# Shaping a nanobody against an Lrp/AsnC ligand binding domain

A phenylalanine on a helix is the only aromatic residue in a binding site otherwise rich in lysines. The site belongs to our target, an Lrp/AsnC ligand binding domain-containing protein from Nitrososphaerota, possibly represented here by just one domain.

Target sequence: MNKAFVLLNVKSGYEDSIKDALKKIRGVTISHAIYGKYDFMITMESSTQDELKIDIFALRKMTGVTSTLSMIVIE

Starting nanobody: QVQLVESGGGLVQAGGSLRLSCAASGSISDFFYVGWYRQAPGKQRELVAVILTTGDTLYADSVEGRSTISSDNAKNTVYLQLSSLKPEDTAVYYCNAYKRGSRYRGEAYNYWGQGTQVTVSS

Modelled complex:
């Protein structure tokens, strides 16, 4: 199983739409709205590295996402 | 139920070009992404390219600069243009489409075509 943690920042006013969109993405297993430098913390899982790569790419391209930081799990 | 039909494969000389087509039985604007994978004999299937419903594209390193993925929503077709073909590009190329399902059912709809053979001779 391929896993990643992704931190997201979102443009003001997009918090609810991003929260809803995250519920619908295949690889998103857990999402949290957080306080601090980032707005959301996401746990992702996929059966292949290619699927994980696509899913992270899709997160970055969601309307309202301004930045992402991805941390790929190596174990 | 969606069907994907690949076409455009064949035998081509190294350095040549091919355009692969993936025709969908439903609207391709309904998919979160459509992509191309390939599998050579004895190797794992690997991503080649994907196009998101937003139009954003992602390419595998092995084909970066030598491939272009595009969509024609009116024809419900996704194209993969391959150029500067090499013998290592020889594989069966598969179209893949992902449609979002209901999160309350835990469903994700992945559709695969039957594949089209690309053979690149030296």
């Amino acid at each position: 199983m391929n896993k990643a943690f992704v931190l997201l920042n979102v443009k003001s006013g997009y918090e609810d739409s991003i929260k809803d969109a995250l519920k619908k993405i295949r690889g998103v297993t857990i999402s949290h709205a957080i306080y601090g430098k980032y707005d959301f913390m996401i746990t992702m899982e996929s059966s292949t590295q290619d699927e994980l790569k696509i899913d992270i790419f899709a997160l970055r391209k969601m309307t309202g996402v301004t930045s992402t930081l991805s941390m790929i799990v190596i174990e | 139920q969606v069907q994907l039909v690949e076409s455009g494969g064949g035998l081509v000389q190294a350095g040549g070009s091919l355009r692969l087509s993936c025709a969908a039985s439903g609207s391709i604007s309904d998919f979160f992404y459509v992509g191309w994978y390939r599998q050579a004999p004895g190797k794992q299937r690997e991503l080649v390219a994907v196009i998101l419903t937003t139009g954003d594209t992602l390419y595998a390193d092995s084909v970066e600069g030598r491939s272009t993925i595009s969509s024609d929503n009116a024809k419900n077709t996704v194209y993969l243009q391959l150029s500067s073909l090499k013998p290592e590009d020889t594989a069966v190329y598969y179209c893949n489409a992902y449609k979002r399902g209901s999160r309350y059912r835990g469903e994700a709809y992945n559709y695969w075509g039957q594949g089209t053979q690309v053979t690149v001779s030296s």

Numbering runs sequentially along each chain and follows no antibody scheme. Every structure and binding change described here is computed, with nothing measured at the bench.

At the start, the binder's CDR2 lies against target Lys53, Ile54, Phe57, Ala58 and Lys61, and its framework Leu47 meets target Asp50 and Ile54. CDR1 and CDR3 both reach target Arg26. Each round makes replacements in the working design, the best nanobody so far, and is judged against it.

## 1. Position 110

We change asparagine 110 to threonine in CDR3, where the asparagine only grazes target Arg26. The replacement is predicted to be harmless, and the working design stays as it is. Thr110 has no lasting contact, so the original one probably contributes little.

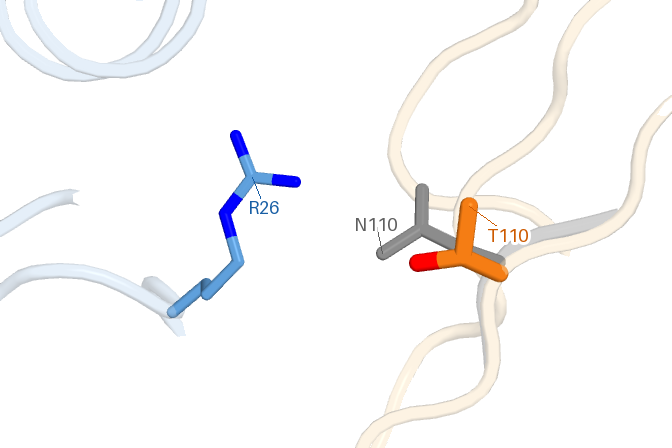
Asparagine 110 to threonine beside target Arg26, with the old side chain gray, the new one orange and target residues blue. The close-ups each come from a single predicted structure, whose polar contacts are dashed; a bond that most other predictions lack is treated as absent in the text.

## 2. Positions 32 and 33

In CDR1 we change phenylalanine 32 to leucine and tyrosine 33 to leucine. Phe32 rests on target Ala58, while Tyr33 lies against target Arg26 and Ile54 and hydrogen-bonds to the arginine.

The result is a predicted loss. The nanobody docks differently, with both leucines on target Met71 and Leu33 also on target Phe5. Removing both rings may weaken the original fit, but their effects cannot be separated.

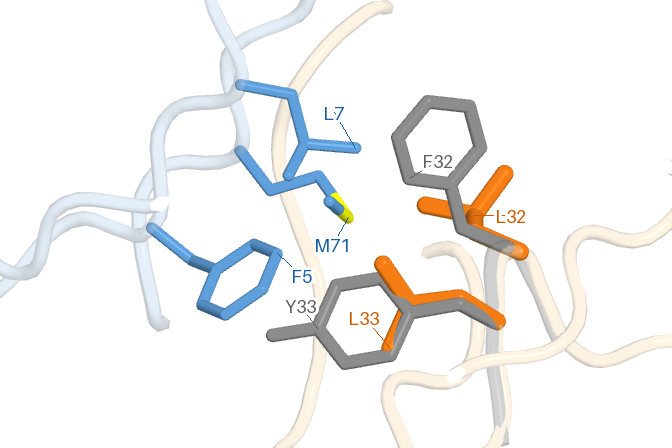
Both leucine replacements with target Phe5, Leu7 and Met71, the earlier binder superimposed on the variant's pose.

## 3. Position 110

This round changes asparagine 110 to serine, again at the fringe of target Arg26. No change in binding is predicted, and we keep the asparagine. Serine makes no steady contact, suggesting that small polar residues are interchangeable here.

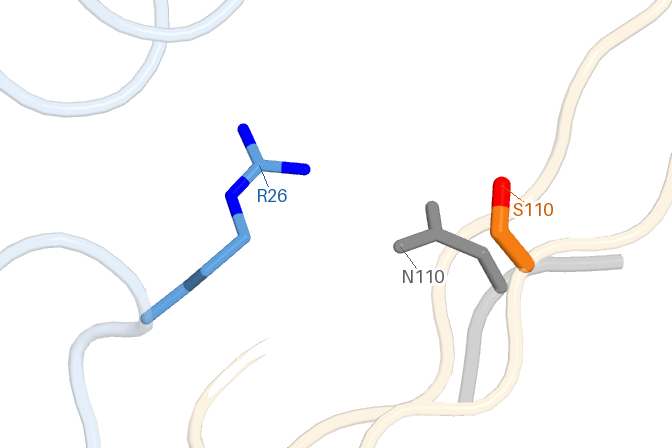
Asparagine 110 to serine near target Arg26.

## 4. Positions 56 and 110

We pair aspartate 56 to glutamine with asparagine 110 to isoleucine. Asp56, in CDR2, sits against target Phe57 and forms a salt bridge with target Lys61; Asn110 brushes target Arg26.

The pair is predicted to be very harmful. No reliable binding pose emerges, so there are no new contacts to explain the loss or assign it to either replacement.

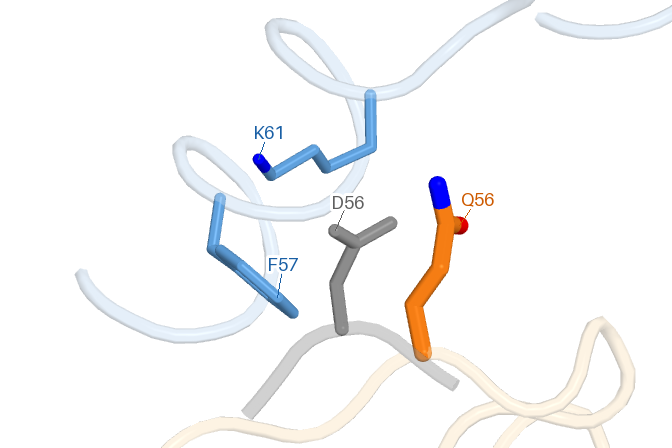
Aspartate 56 to glutamine with target Phe57 and Lys61.

## 5. Positions 33 and 53

The replacements are tyrosine 33 to leucine and threonine 53 to serine. Tyr33 engages target Arg26 and Ile54, whereas the binder's Thr53, in CDR2, has no regular partner.

A large predicted loss follows, and the model cannot place the nanobody with confidence. Leu33 has now appeared in two unfavorable variants, which makes it suspect, although it has not been tested alone.

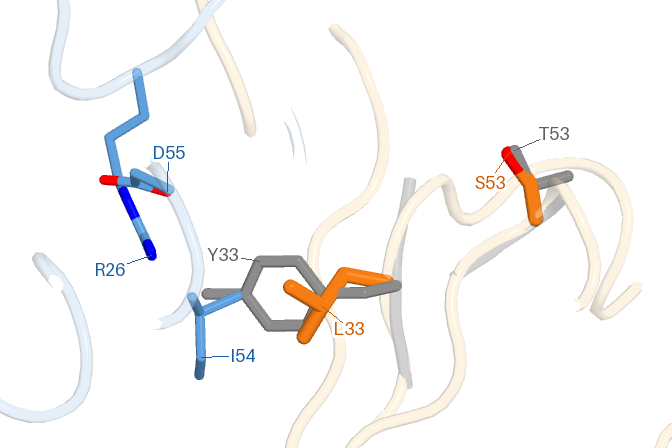
Tyrosine 33 to leucine and threonine 53 to serine with target Arg26, Ile54 and Asp55, the variant overlaid on the earlier pose.

## 6. Positions 33 and 59

Next come tyrosine 33 to tryptophan and tyrosine 59 to arginine. Tyr33 contacts target Arg26 and Ile54, and Tyr59, in CDR2, skims target Lys53.

Together they are predicted to be strongly harmful, leaving the pose uncertain. Tryptophan may be too bulky, or the arginine may be repelled by the target's lysines.

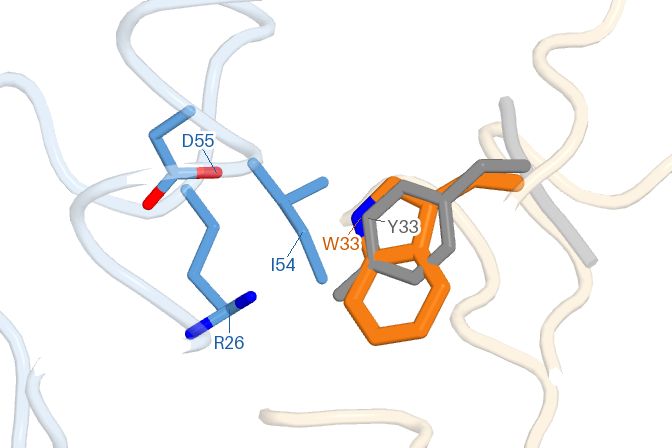
Tyrosine 33 to tryptophan with target Arg26, Ile54 and Asp55.

## 7. Position 103

We change arginine 103 to glutamate in CDR3, where the arginine has no consistent target contact. This is a predicted gain, and Glu103 enters the working design.

The glutamate only brushes target Lys23, but the binder's Tyr104 now settles against that lysine. With target Lys23, Lys24 and Arg26 clustered together, removing a positive charge plausibly lets the loop approach more easily.

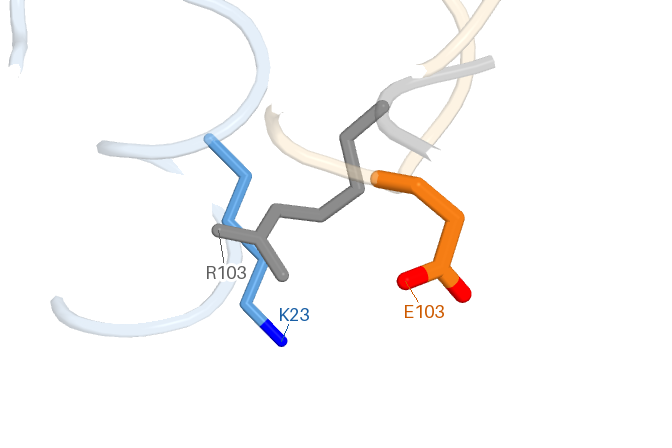
Arginine 103 to glutamate near target Lys23.

## 8. Positions 33 and 100

This round combines tyrosine 33 to threonine with arginine 100 to lysine. Tyr33 holds its contacts with target Arg26 and Ile54, while Arg100, in CDR3, lightly touches target Lys23, Lys24 and Arg26.

The combination is predicted to be helpful, and both replacements are carried forward. Thr33 just reaches target Ile54. Lys100 lies along target Lys24 and hydrogen-bonds to the backbone of target Lys23. That bond may offset the lost tyrosine contacts, though neither replacement can claim the gain alone.

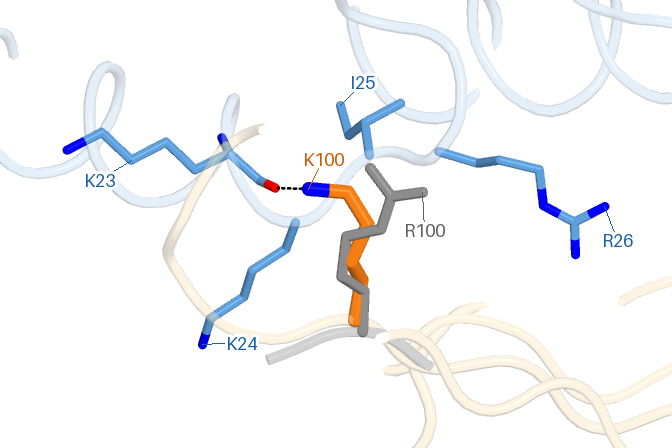
Arginine 100 to lysine with target Lys23, Lys24, Ile25 and Arg26.

## 9. Position 56

We change aspartate 56 to proline, at the residue that rests on target Phe57 and pairs with the charge of target Lys61. The prediction is that this is harmless, and Asp56 stays.

Proline touches both partners without a salt bridge, so the charge appears dispensable. Elsewhere, binder Phe32 picks up target Lys24, while binder Tyr104 loses its contacts with target Lys23, Val28 and Ser31.

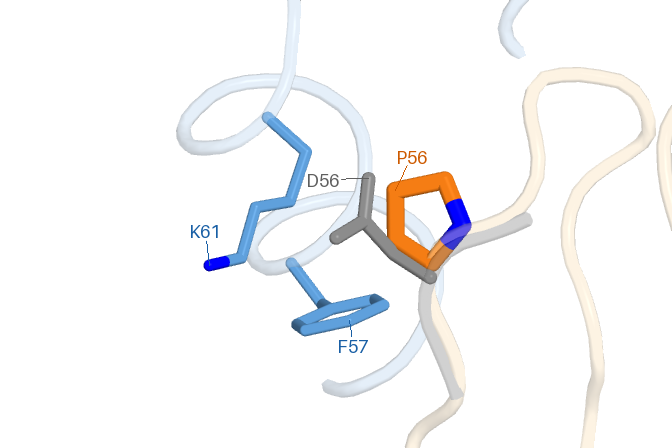
Aspartate 56 to proline with target Phe57 and Lys61.

## 10. Position 103

Here we change glutamate 103 to tyrosine, where the glutamate grazes target Lys23. Predicted binding is about the same, so Glu103 remains.

Tyr103 finds no stable partner, and binder Tyr104 again lets go of target Lys23, Val28 and Ser31. Since a neutral residue serves about as well, the gain in round 7 probably owes more to removing arginine than to adding an acid.

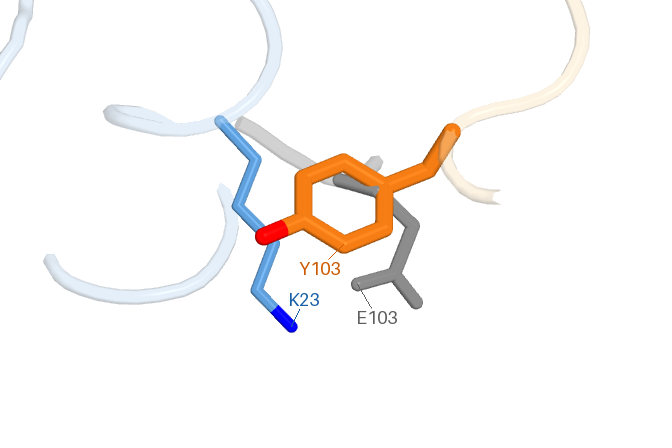
Glutamate 103 to tyrosine near target Lys23.

## 11. Positions 98 and 100

We combine tyrosine 98 to tryptophan with lysine 100 to proline, both in CDR3. Tyr98 leans on target Arg26; Lys100 contacts target Lys24 and bonds to the backbone of target Lys23.

These replacements are predicted to be harmful. Trp98 still meets Arg26 and Pro100 still meets Lys24, but the backbone hydrogen bond disappears, as does the bond from binder Tyr104 to target Ser31. Proline cannot donate a hydrogen bond and may reshape the loop, although the larger ring could also contribute.

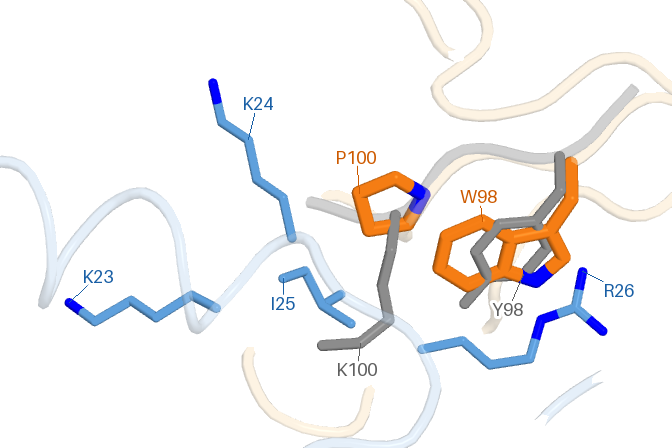
Lysine 100 to proline and tyrosine 98 to tryptophan with target Lys23, Lys24, Ile25 and Arg26.

## 12. Positions 50 and 104

The replacements are valine 50 to tyrosine and tyrosine 104 to serine. Val50, in CDR2, sits on target Ile54. Tyr104 lies against target Lys23 and Val28 and hydrogen-bonds to target Ser31.

The predicted loss is large, and no dependable pose remains. A ring at position 50 may crowd Ile54, while serine at 104 is probably too short to reach the tyrosine's partners.

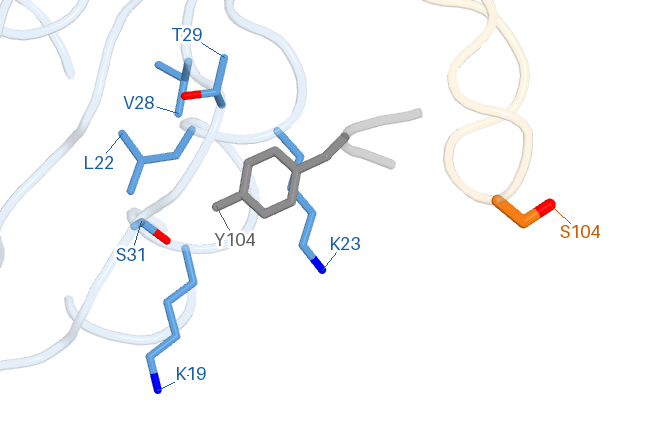
Tyrosine 104 to serine with target Lys23, Val28, Ser31 and nearby residues, the variant overlaid on the earlier pose.

## 13. Positions 32 and 33

We change phenylalanine 32 to tyrosine and threonine 33 to glycine. Phe32 now contacts target Ile25 and Ala58, and Thr33 skims target Ile54.

This pair is predicted to be very harmful. Tyr32 keeps the old partners, adds target Arg26 and hydrogen-bonds to target Asp55, while Gly33 has no steady contact. Binder Ala108 also reaches Arg26, but binder Lys100 loses its bond to the target backbone. The added contacts may reflect a less favorable fit, or glycine may loosen CDR1.

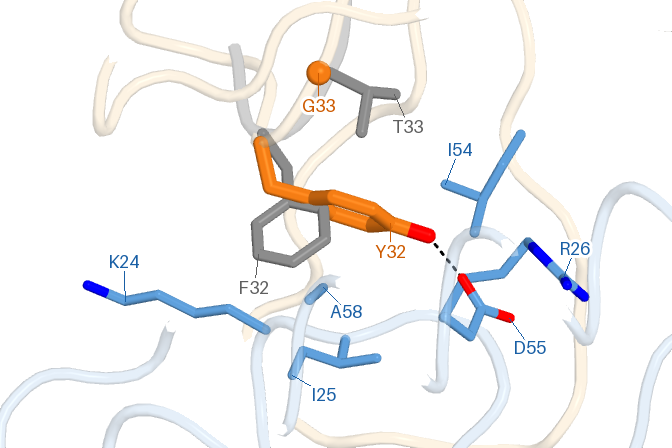
Phenylalanine 32 to tyrosine and threonine 33 to glycine with target Ile25, Arg26, Ile54, Asp55 and Ala58.

## 14. Positions 98 and 101

In CDR3 we change tyrosine 98 to phenylalanine and glycine 101 to aspartate. Tyr98 rests on target Arg26, and Gly101 lightly touches target Lys23 and Lys24.

A predicted gain brings both into the working design. Phe98 keeps the Arg26 contact, so the hydroxyl seems unnecessary. Asp101 only grazes Lys23, and binder Phe32 gains target Lys24. An acid may suit these nearby lysines, but the contacts do not show which replacement helps.

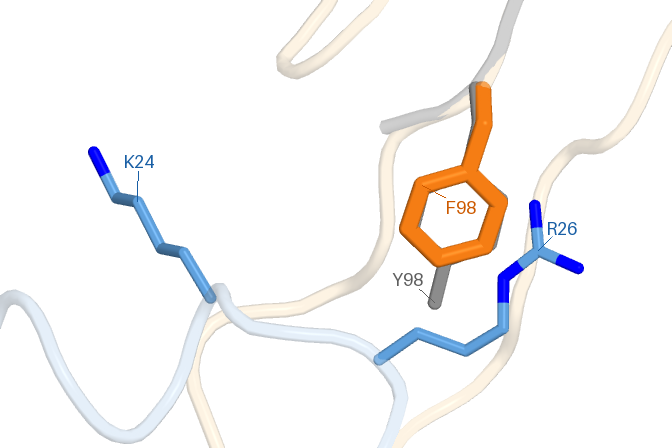
Tyrosine 98 to phenylalanine with target Lys24 and Arg26.

## 15. Positions 32 and 105

We pair phenylalanine 32 to glutamate with arginine 105 to tyrosine. Phe32 contacts target Lys24, Ile25 and Ala58. Arg105, in CDR3, lies on target Thr29 and forms a salt bridge with target Glu45.

The outcome is a large predicted loss. Glu32 retains only Lys24, Tyr105 has no lasting contact, and binder Tyr104 slips off target Thr29. Losing hydrophobic packing and a matched charge together is the likely cause, in unknown proportions.

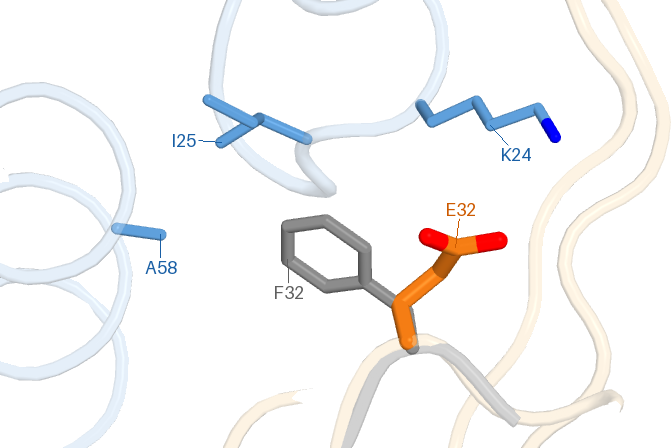
Phenylalanine 32 to glutamate with target Lys24, Ile25 and Ala58.

## 16. Positions 103 and 110

This round changes glutamate 103 to glutamine and asparagine 110 to tryptophan. The old residues make only glancing contacts, with target Lys23 and Arg26 respectively.

The variant is predicted to be strongly harmful. Gln103 still grazes Lys23, and Trp110 presses on Arg26. Binder Lys100 gains target Ile25 and Arg26, while binder Asp56 loses its salt bridge to target Lys61. Earlier rounds tolerate losing that bridge or the charge at 103, so the tryptophan's bulk is the likelier, though unproven, cause.

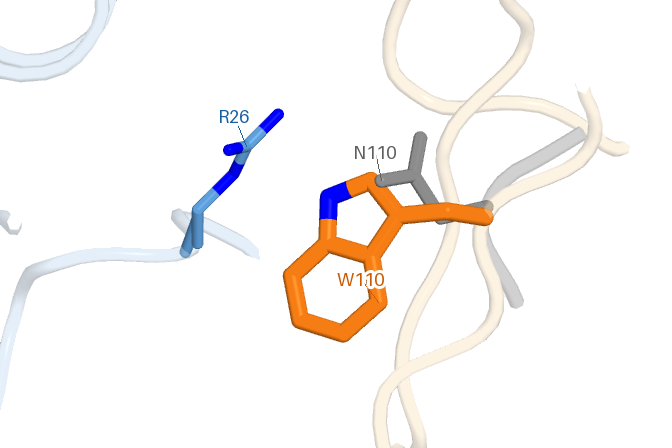
Asparagine 110 to tryptophan beside target Arg26.

## 17. Positions 58 and 110

We change leucine 58 to isoleucine and asparagine 110 to glutamate. Leu58, in CDR2, covers target Ile54 and Phe57, and Asn110 brushes target Arg26.

The model predicts a loss. Ile58 keeps both partners, Glu110 forms a salt bridge with Arg26, and binder Tyr104 gains target Ile30, but binder Leu52 loses target Lys61. Isoleucine branches closer to the backbone and may fit less well; the contacts leave the cause unclear.

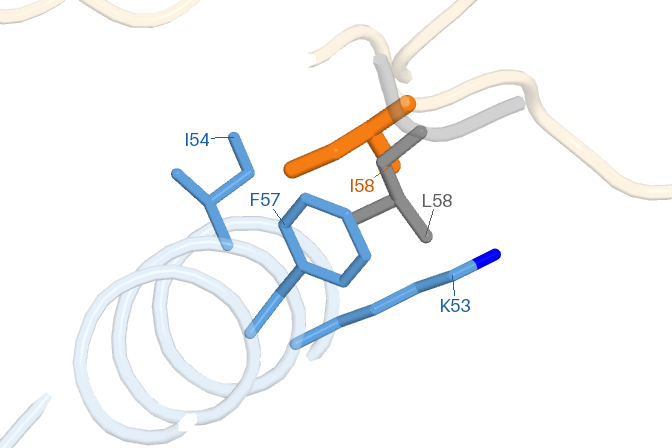
Leucine 58 to isoleucine with target Lys53, Ile54 and Phe57.

## 18. Position 58

We change leucine 58 to threonine, where the leucine spans target Ile54 and Phe57. This replacement is predicted to be harmful, and Leu58 stays.

Thr58 touches Phe57 but no longer Ile54, and a new backbone hydrogen bond between binder Tyr59 and target Lys53 does not compensate. A short, polar side chain probably covers this hydrophobic patch poorly.

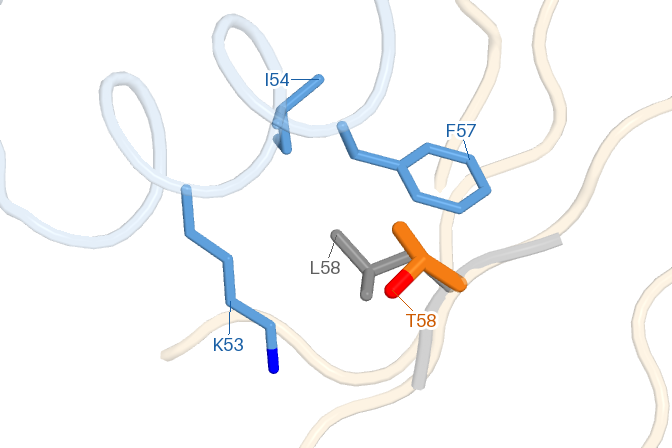
Leucine 58 to threonine with target Lys53, Ile54 and Phe57.

## What this target wants from a binder

The best design is the one from round 14, carrying Thr33, Phe98, Lys100, Asp101 and Glu103. It shows a large predicted gain over the starting nanobody, with a confidently modelled interface.

Final nanobody: QVQLVESGGGLVQAGGSLRLSCAASGSISDFFTVGWYRQAPGKQRELVAVILTTGDTLYADSVEGRSTISSDNAKNTVYLQLSSLKPEDTAVYYCNAFKKDSEYRGEAYNYWGQGTQVTVSS

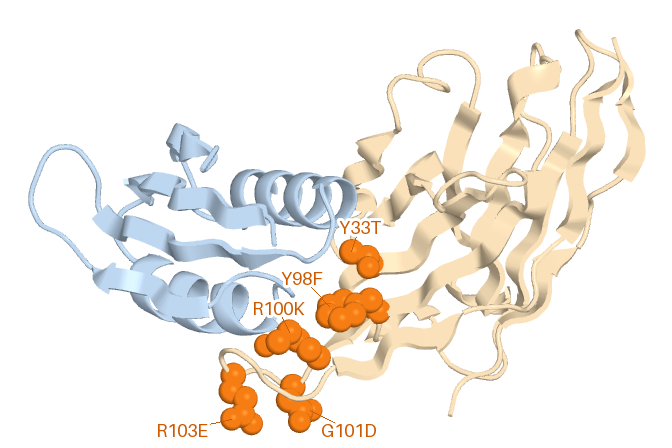
The final complex, with the target pale blue, the binder pale orange and the side chains that differ from the start as orange spheres.

The predictions favor hydrophobic cover for the target helix bearing Ile54, Phe57 and Ala58. Binder Leu47, Val50, Leu52 and Leu58 provide it, with the most direct evidence for leucine at 58. Binder Phe32 links this patch to target Lys24 and Ile25, and every variant replacing it is a predicted loss, though each also carries another change. Binder position 56 accepts aspartate or proline.

Near target Lys23, Lys24 and Arg26, the predictions favor phenylalanine at binder position 98, lysine at 100 together with threonine at 33, aspartate at 101, and an acidic or neutral residue at 103. Positive charge appears useful where it has a partner, as binder Lys100 has in the target backbone and binder Arg105 has in target Glu45. Binder Tyr104 extends the interface across target Leu22, Lys23, Val28, Thr29 and Ser31, although some of those contacts can lapse without a predicted cost.

The predictions argue against arginine at binder position 103 and threonine at 58. On the weaker evidence of paired replacements, they also disfavor bulky residues at 50 or 110, proline at 100, and leucine, tryptophan or glycine at 33.